Biochemist: The target is dihydroneopterin aldolase from Betaproteobacteria.

Target sequence: MDTAASRRLRANSKAGGSGRLENSRRIFLKNFDVSISMGVHDFEKQARQRVIVNVDLYIDPDGRIKHDSIRETVDYDFVRKTILEISDSGHFHLQETFCERILDACLAKSGVLAARVSSEKPDVYPDCESVGFEIFRTR

Starting minibinder sequence: QSNQEEIDVLRERADIVMTAARQLTEPDRKREGRIIGVFETTLLFMNSFLDFNDSRTPAERAELEAIKRSAEESFARFKARIAAQ

Co-folded model of the target and the binder:
């Protein structure tokens, strides 16, 4: 499957010199459930709803781990903690704003070359899996 | 959005999930789970409107309470049916 992240990686290797994103490593948090105050409707502002978050981080290959040590890598615990902190920070009118906040925090982390963040509301319509927003950005 | 626009969104979501519940005639755990989730979330939002919207009129309250009761009855029937399968 050819994702937006895959297309972006190919484009960036042509623009910025060879190999950096092409050889990157991916760390991810998949289908992370959060309870969040989100939406533009008044009925959404006084109740929290289930939102599913996905994050992919594309890590600089030059940060090769030389020892079997958590201290030498970006880890998924950071991503999980960051999502929870942002989800508890207040009400978000738009899924885009929530995703942008997560993305900004991820790209600020040393060693992260690019990130993909998506947010999905799975409980809106019974005839599809979810409705959502996804953004990909390079450092 | 006006109160009536909010009620109209909730009615439409309720109508959609009640229809999906009636149309699901064969066991399907994934479809059942989605229908349950949408019922629960839609009812949560109806309660949010009823509990926290200070500007609603008695007519608006009565309209949404009727929609909520229909959704609750449909959800109870759906849960009973899938439990019997």
């Amino acid at each position: 499957m050819d994702t937006a992240a895959s297309r972006r990686l190919r484009a960036n290797s042509k623009a910025g010199g060879s190999g950096r994103l092409e050889n990157s490593r991916r760390i991810f948090l998949k289908n992370f459930d959060v309870s969040i105050s989100m939406g533009v409707h008044d009925f959404e502002k006084q109740a929290r709803q289930r939102v599913i978050v996905n994050v992919d981080l594309y890590i600089d290959p030059d940060g090769r781990i030389k020892h079997d040590s958590i201290r030498e890598t970006v880890d998924y615990d950071f991503v999980r903690k960051t999502i929870l902190e942002i989800s508890d920070s207040g009400h978000f009118h738009l899924q885009e704003t929530f995703c942008e906040r997560i993305l900004d925090a991820c790209l600020a982390k040393s060693g992260v070359l690019a990130a993909r963040v998506s947010s999905e509301k799975p409980d809106v319509y019974p005839d599809c899996e979810s409705v959502g927003f996804e953004i990909f950005r390079t450092r | 959005q006006s109160n009536q626009e909010e009620i109209d969104v909730l009615r439409e979501r309720a109508d959609i999930v009640m229809t999906a519940a009636r149309q699901l005639t064969e066991p399907d755990r994934k479809r059942e789970g989605r229908i349950i989730g949408v019922f629960e979330t839609t009812l949560l939002f109806m309660n949010s409107f009823l509990d926290f919207n200070d500007s609603r009129t008695p007519a608006e309250r009565a309209e949404l309470e009727a929609i909520k009761r229909s959704a609750e009855e449909s959800f109870a029937r759906f849960k009973a049916r899938i439990a019997a399968q």

Structural biologist: Every structure and outcome here is a computed prediction, with no measurement behind it.

Biochemist: Could you check whether Val9→Leu + Val17→Pro in the binder gives the target a stronger partner than the starting design?

Structural biologist: No, a weaker one is predicted. Leu9 lies against the target's His41 and Phe43 as valine does, but Pro17 loses the contact with target Pro126. The binder's Ser48 also lets go of target Phe43. Proline may disturb the first helix, though its effect can't be separated from the leucine's.

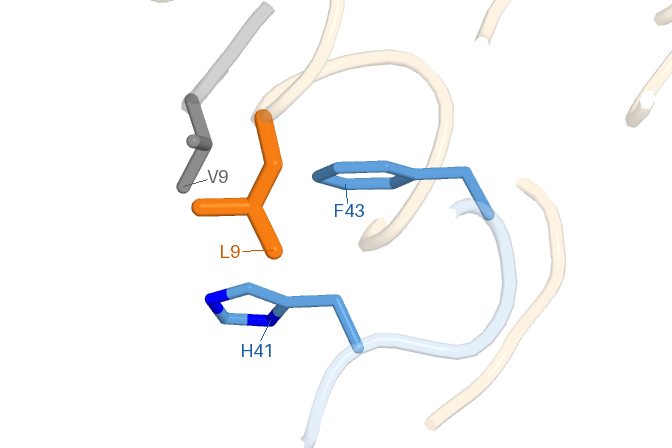
Val9→Leu beside target His41 and Phe43, with the old side chain gray, the new one orange and target residues blue. The close-ups each come from a single predicted structure, whose polar contacts are dashed; some don't hold up in repeat predictions, and the text doesn't count them.

Biochemist: Can you tell me if Gly37→Asn + Phe49→Tyr makes this a weaker binder?

Structural biologist: Not weaker; it is predicted to be stronger, and this candidate becomes the running best. On the second helix, Phe49 only grazes target Phe43, whereas Tyr49 rests against both Phe43 and Asp42. Asn37 merely brushes the target's Arg50 and Asp123. The tyrosine's fuller contact is a plausible cause, but neither substitution appears alone.

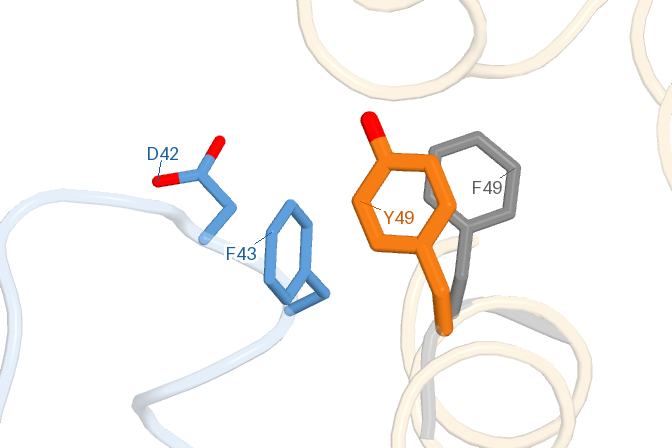
Phe49→Tyr with target Asp42 and Phe43.

Biochemist: Does Glu6→Lys + Phe52→Trp make it a better binder?

Structural biologist: No, a far worse one in the model. Glu6, on the first helix, hydrogen-bonds to target His41 and to the backbone of Asp42 and Phe43. Lys6 trades those bonds for a salt bridge with Asp42. In the binder's loop, Trp52 keeps phenylalanine's contact with target Gln46. I suspect the lost bonds outweigh the charge pairing, although the tryptophan may contribute.

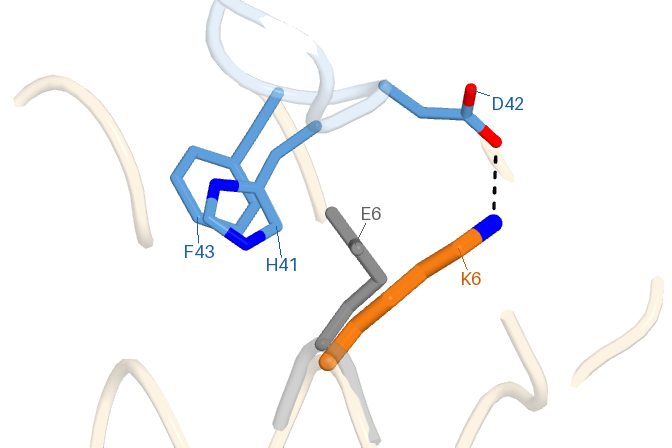
Glu6→Lys with target His41, Asp42 and Phe43.

Biochemist: Would Glu6→Arg + Arg34→Tyr give the target a stronger partner than the running best?

Structural biologist: No, the prediction is a far weaker one. This candidate removes both the Glu6 side chain and the second-helix arginine that hydrogen-bonds to the backbone of target Pro126. Its placement on the target is too uncertain to say what the new residues touch.

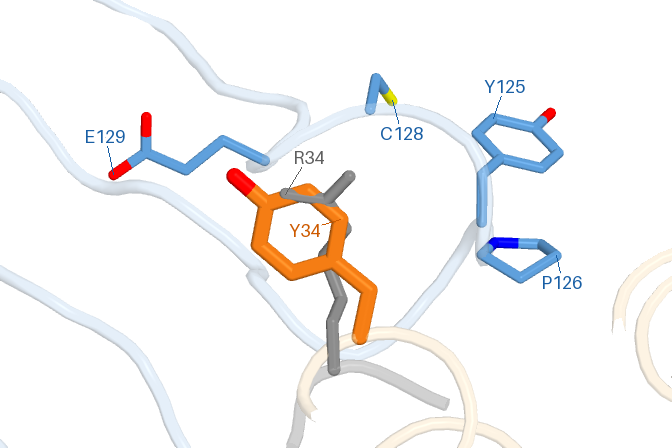
Arg34→Tyr with target Tyr125, Pro126, Cys128 and Glu129.

Biochemist: I wonder whether Glu6→Gln alone weakens the binder.

Structural biologist: Yes, it is modelled as weaker. Gln6 keeps the bonds to the backbone of target Asp42 and Phe43 and adds one to Asp42 itself, but loses His41. Removing a negative charge next to Asp42 looks attractive on paper, yet the carboxylate's hold on the histidine seems to be worth more.

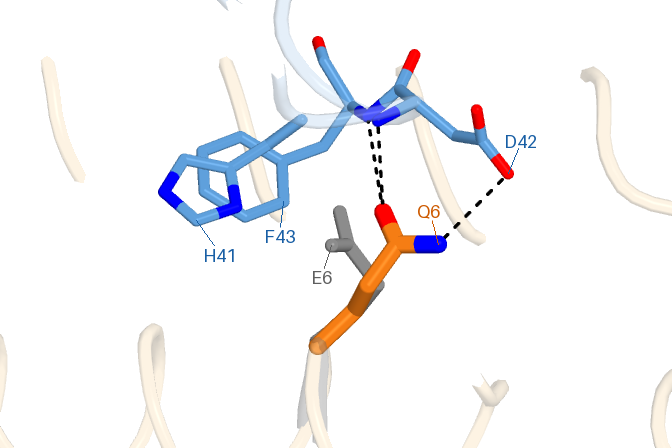
Glu6→Gln beside target His41, Asp42 and Phe43.

Biochemist: Does Asn37→Tyr improve the binder?

Structural biologist: No, it is predicted to be worse. Asparagine only skims the target's Arg50 and Asp123, while tyrosine settles against Asp123. A bulky ring might hinder that carboxylate's access to water, but the contacts alone don't explain the decline.

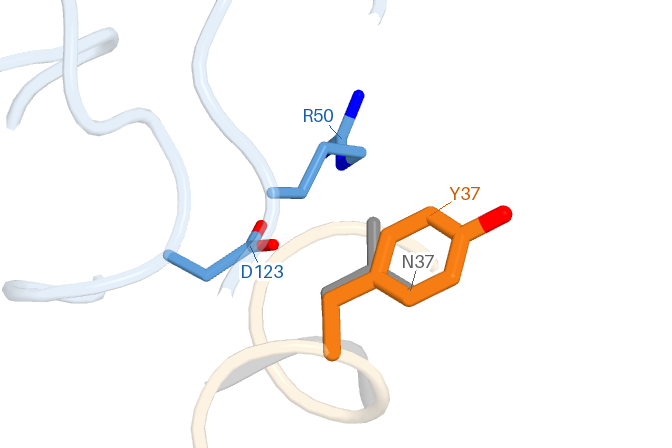
Asn37→Tyr with target Arg50 and Asp123.

Biochemist: Could you check whether Arg13→Trp + Phe52→Tyr makes a stronger partner?

Structural biologist: No, a weaker one, as computed. Trp13 on the first helix keeps arginine's contact with target Phe43 and adds His41, while Tyr52 stays on target Gln46. Elsewhere, the binder's Arg31 reaches target Pro126 and Asp127, but its Ile16 loses target Tyr125 and its Val17 loses Pro126. The new contacts may come at the expense of how the first helix sits.

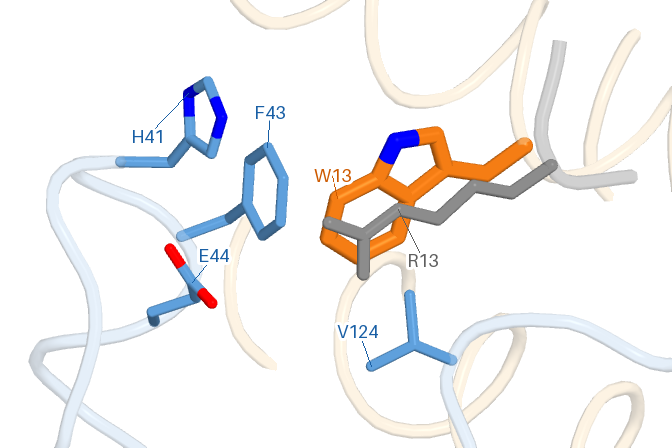
Arg13→Trp with target His41, Phe43, Glu44 and Val124.

Biochemist: Is the binder weaker with Arg34→Phe?

Structural biologist: Yes, weaker by prediction. Phenylalanine still lies against the target's Pro126, Cys128 and Glu129, but can't donate arginine's hydrogen bond to the Pro126 backbone. A bond gained between binder Gln1 and target His41 doesn't compensate. I infer that this site favors a hydrogen-bond donor, and perhaps a positive charge near Glu129.

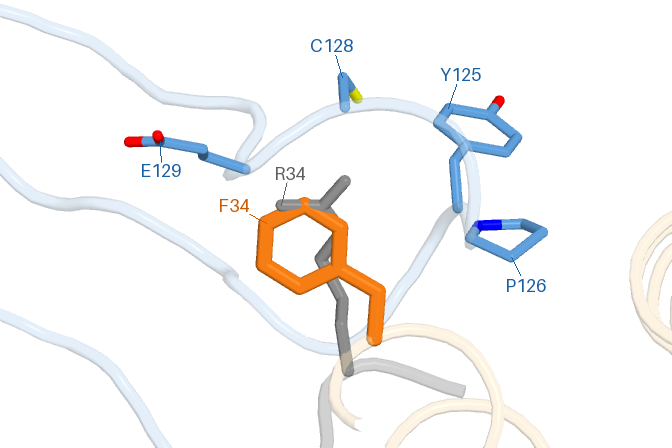
Arg34→Phe beside target Tyr125, Pro126, Cys128 and Glu129.

Biochemist: Does Arg34→Leu + Phe52→Gln make a better binder?

Structural biologist: No, a worse one is expected. The shorter Leu34 touches only target Pro126, without the backbone bond, and binder Ile16 loses target Tyr125. Gln52 stays on target Gln46 and adds a bond to the Asp42 backbone, while binder Lys30 meets target Glu129. The result fits a need for arginine at 34, without isolating it.

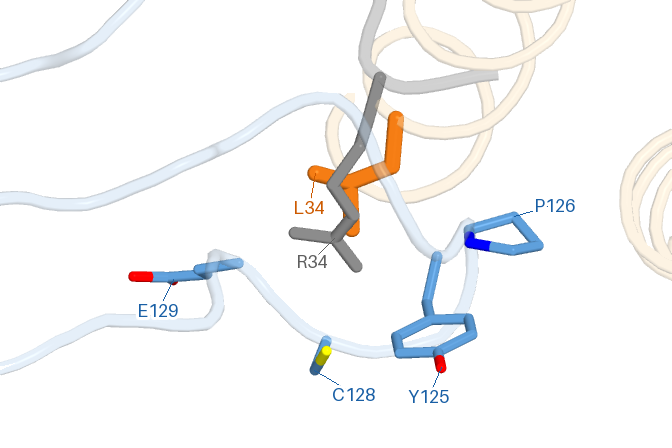
Arg34→Leu with target Tyr125, Pro126, Cys128 and Glu129.

Biochemist: Would Ser48→Asp give the target a stronger partner?

Structural biologist: No, a weaker one in the model. Ser48 on the second helix sits just within reach of target Phe43, Gln46 and Ala47, and aspartate presses against Ala47. None of these neighbors offers a positive charge, so tucking a carboxylate among them probably costs more than the contact returns.

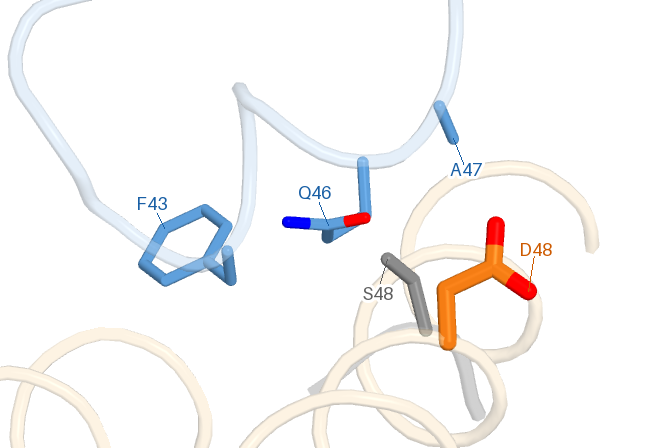
Ser48→Asp with target Phe43, Gln46 and Ala47.

Biochemist: Can you tell me if Leu44→Trp weakens it?

Structural biologist: Yes, predicted binding is weaker. Trp44 on the second helix retains leucine's contact with target Ala47 and adds a hydrogen bond to the backbone of target Arg48. Those contacts don't account for the result, so an extra bond is no guarantee of improvement.

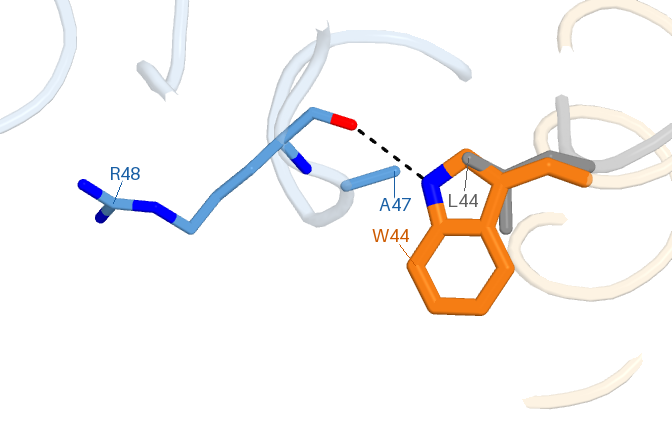
Leu44→Trp beside target Ala47 and Arg48.

Biochemist: Does Ile16→Leu make this a better binder?

Structural biologist: Yes, the prediction says it does, and Leu16 joins the running best. Both isomers rest on the target's Tyr125 and Pro126, and binder Gln1 now hydrogen-bonds to target His41. Leucine branches farther from the backbone and generally suits helices better, so it may steady the first helix or fit those rings more comfortably.

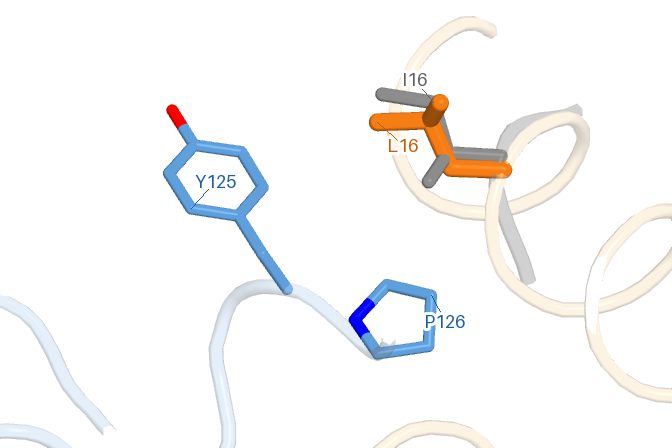
Ile16→Leu with target Tyr125 and Pro126.

Biochemist: Could you check whether Arg13→Thr + Tyr49→Trp makes a stronger partner than that running best?

Structural biologist: No, it is computed to be weaker. Arg13 lies along target Phe43 and Val124, whereas the short threonine scarcely reaches Val124. Trp49 keeps target Phe43 but loses Asp42. Binder Ser48 gains a bond to the Phe43 backbone, and binder Val9 loses target His41. Either substitution could be responsible.

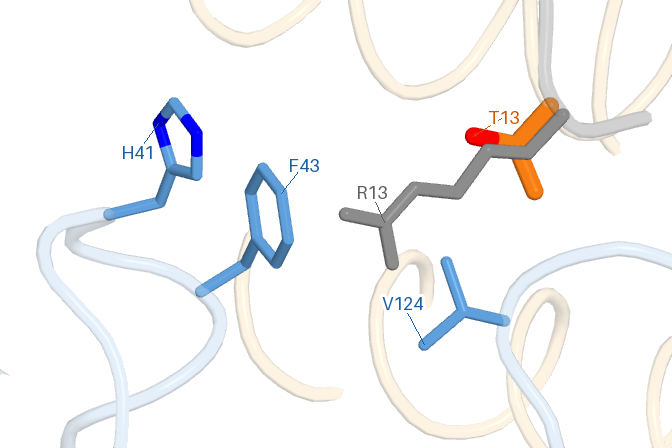
Arg13→Thr with target His41, Phe43 and Val124.

Biochemist: I wonder whether Gly33→Glu makes the binder weaker.

Structural biologist: Not weaker, just about equivalent in the model, so the running best keeps glycine. Neither residue at this second-helix position makes lasting contact with the target, which may explain the tolerance. Binder Gln1 loses its bond to target His41 and binder Arg13 leaves target Val124, at no evident cost.

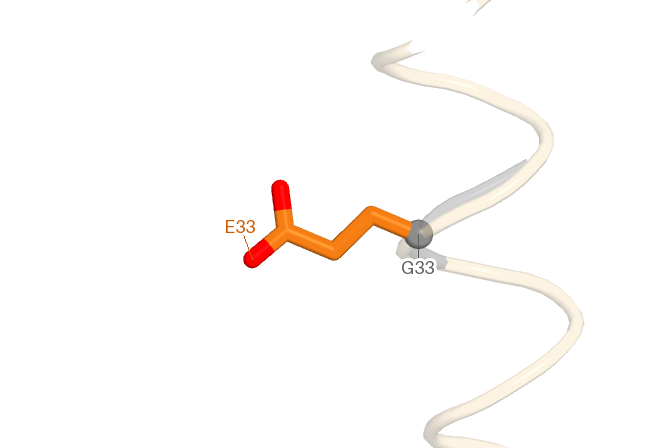
Gly33→Glu, with no target residue near enough to be drawn.

Biochemist: Does Leu16→Phe + Arg34→Phe improve the binder?

Structural biologist: No, it is predicted to be far worse. Phe16 extends beyond target Tyr125 and Pro126 to Asp127, and binder Thr41 gains a bond to target Asp123. However, Phe34 again lacks the bond to the Pro126 backbone, and binder Arg13 loses target Val124. Arg34→Phe alone does less harm in an earlier design, so the larger ring at 16 may add to the penalty.

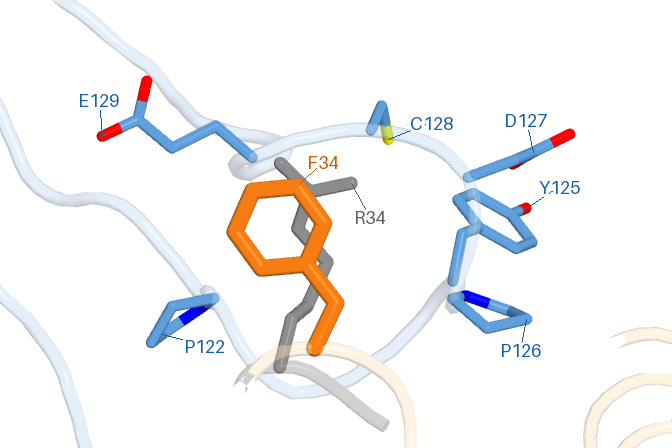
Arg34→Phe with target Pro122, Tyr125, Pro126, Asp127, Cys128 and Glu129.

Biochemist: Would Gln1→Phe + Ser48→Ala give the target a stronger partner?

Structural biologist: Yes, a stronger partner is predicted, and both substitutions enter the running best. At the binder's N-terminus, Phe1 exchanges a hydrogen bond to target His41 for packing against Val40 and His41. Ala48 sits against target Gln46, which serine only brushes, though binder Arg13 loses target Phe43. Added nonpolar contact and alanine's preference for helices could both help, and I can't divide the credit.

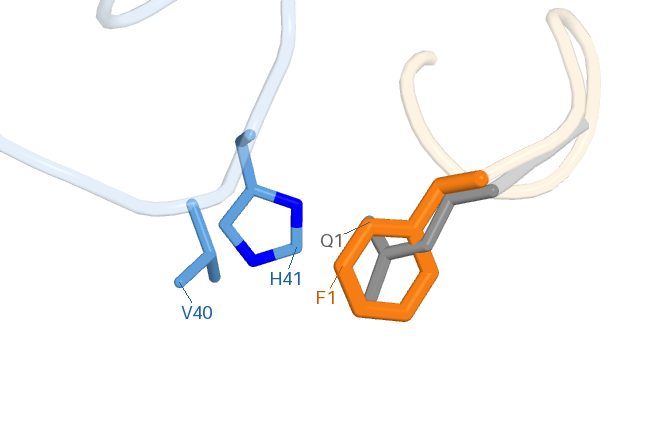
Gln1→Phe beside target Val40 and His41.

Biochemist: Is the binder weaker with Arg13→Ala + Lys30→Tyr?

Structural biologist: Yes, it is modelled as weaker. Ala13 gives up the contact with target Val124, while Tyr30 on the second helix hydrogen-bonds to target Glu129, which lysine hardly reaches. The binder's Val17 and Arg34 both leave target Pro126, with Arg34 bonding instead to the backbone of target Pro122 and Tyr125. That loosening around Pro126 may matter, whichever substitution causes it.

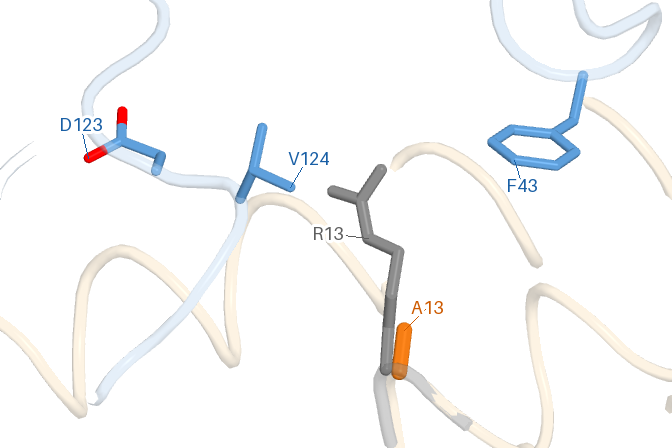
Arg13→Ala with target Phe43, Asp123 and Val124.

Biochemist: Does Arg13→His + Ile35→Phe make a better binder?

Structural biologist: No, it is predicted to be much the same, and neither substitution is kept. His13 only grazes target Val124 and Tyr125, while Phe35 on the second helix meets target Pro126 more fully than isoleucine does. Binder Arg34 stops packing against Pro126, and binder Val38 loses Tyr125. The gains and losses may cancel.

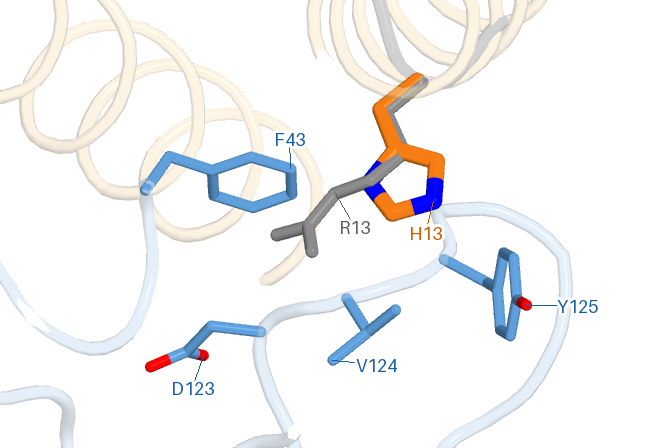
Arg13→His with target Phe43, Asp123, Val124 and Tyr125.

Biochemist: Could you check whether Ala48→Phe makes a stronger partner than the running best?

Structural biologist: No, a weaker one is expected. Phe48 keeps target Gln46 and adds Phe43, which binder Arg13 also regains, but binder Val38 loses target Tyr125. The large ring may nudge the second helix. Together with the aspartate result, this suggests that position 48 suits a small, uncharged residue.

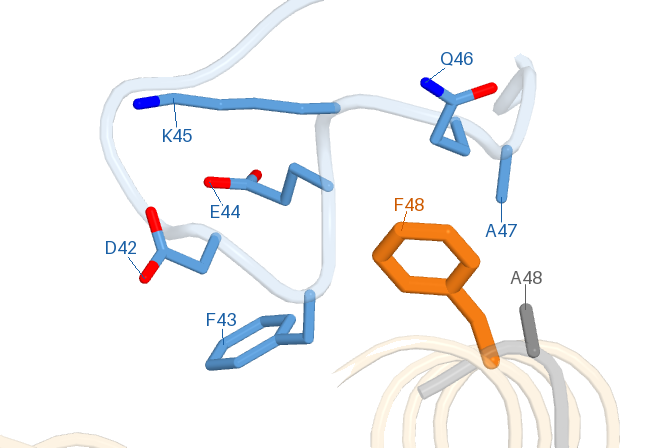
Ala48→Phe beside the target stretch from Asp42 to Ala47, including Phe43 and Gln46.

Biochemist: Which design is best overall?

Structural biologist: The one carrying Gln1→Phe + Ile16→Leu + Gly37→Asn + Ser48→Ala + Phe49→Tyr. It is predicted to bind far better than the starting design, and its interface is modelled with confidence.

Final sequence: FSNQEEIDVLRERADLVMTAARQLTEPDRKREGRIINVFETTLLFMNAYLDFNDSRTPAERAELEAIKRSAEESFARFKARIAAQ

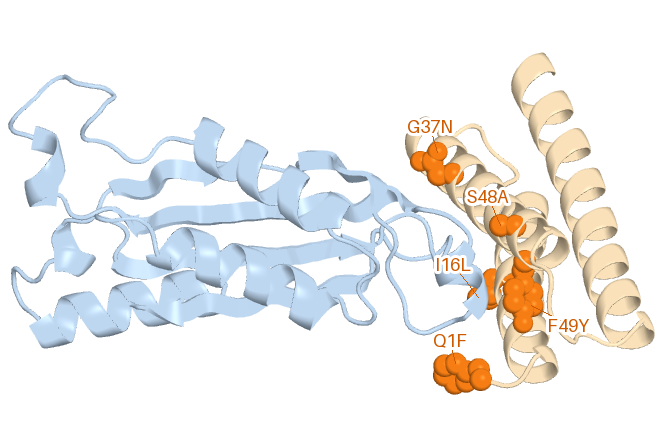
The whole final complex, with the target pale blue, the binder pale orange and side chains that differ from the start as orange spheres.

Biochemist: What does this target want from a binder?

Structural biologist: The predictions favor covering two target patches, each with a polar anchor surrounded by packing. At the patch from Val40 to Gln49, the anchor is the binder's Glu6, whose carboxylate bonds to target His41 and the nearby backbone despite the like charge of Asp42. The binder's Phe1, Val9, Leu10, Phe45 and Tyr49 supply aliphatic and aromatic surfaces around target His41 and Phe43, while its Leu44, Ala48 and Phe52 cover target Gln46 and Ala47.

At the target patch from Asp123 to Glu129, the predictions favor the binder's Arg34 as a long hydrogen-bond donor to the Pro126 backbone. Modest nonpolar side chains, the binder's Leu16, Val17, Ala20 and Val38, surround that proline. Leucine at 16 is the only gain shown on its own. Phe1 with Ala48, and Asn37 with Tyr49, are supported only as pairs.

The predictions argue against replacing Glu6 or Arg34, putting aspartate or a large ring at 48, or enlarging 37 to tyrosine or 44 to tryptophan. Proline at 17 and short residues at 13 also look unfavorable, though only in paired substitutions. Overall, they favor keeping the anchors and refining the fit around them, since added bulk often brings new contacts without better predicted binding.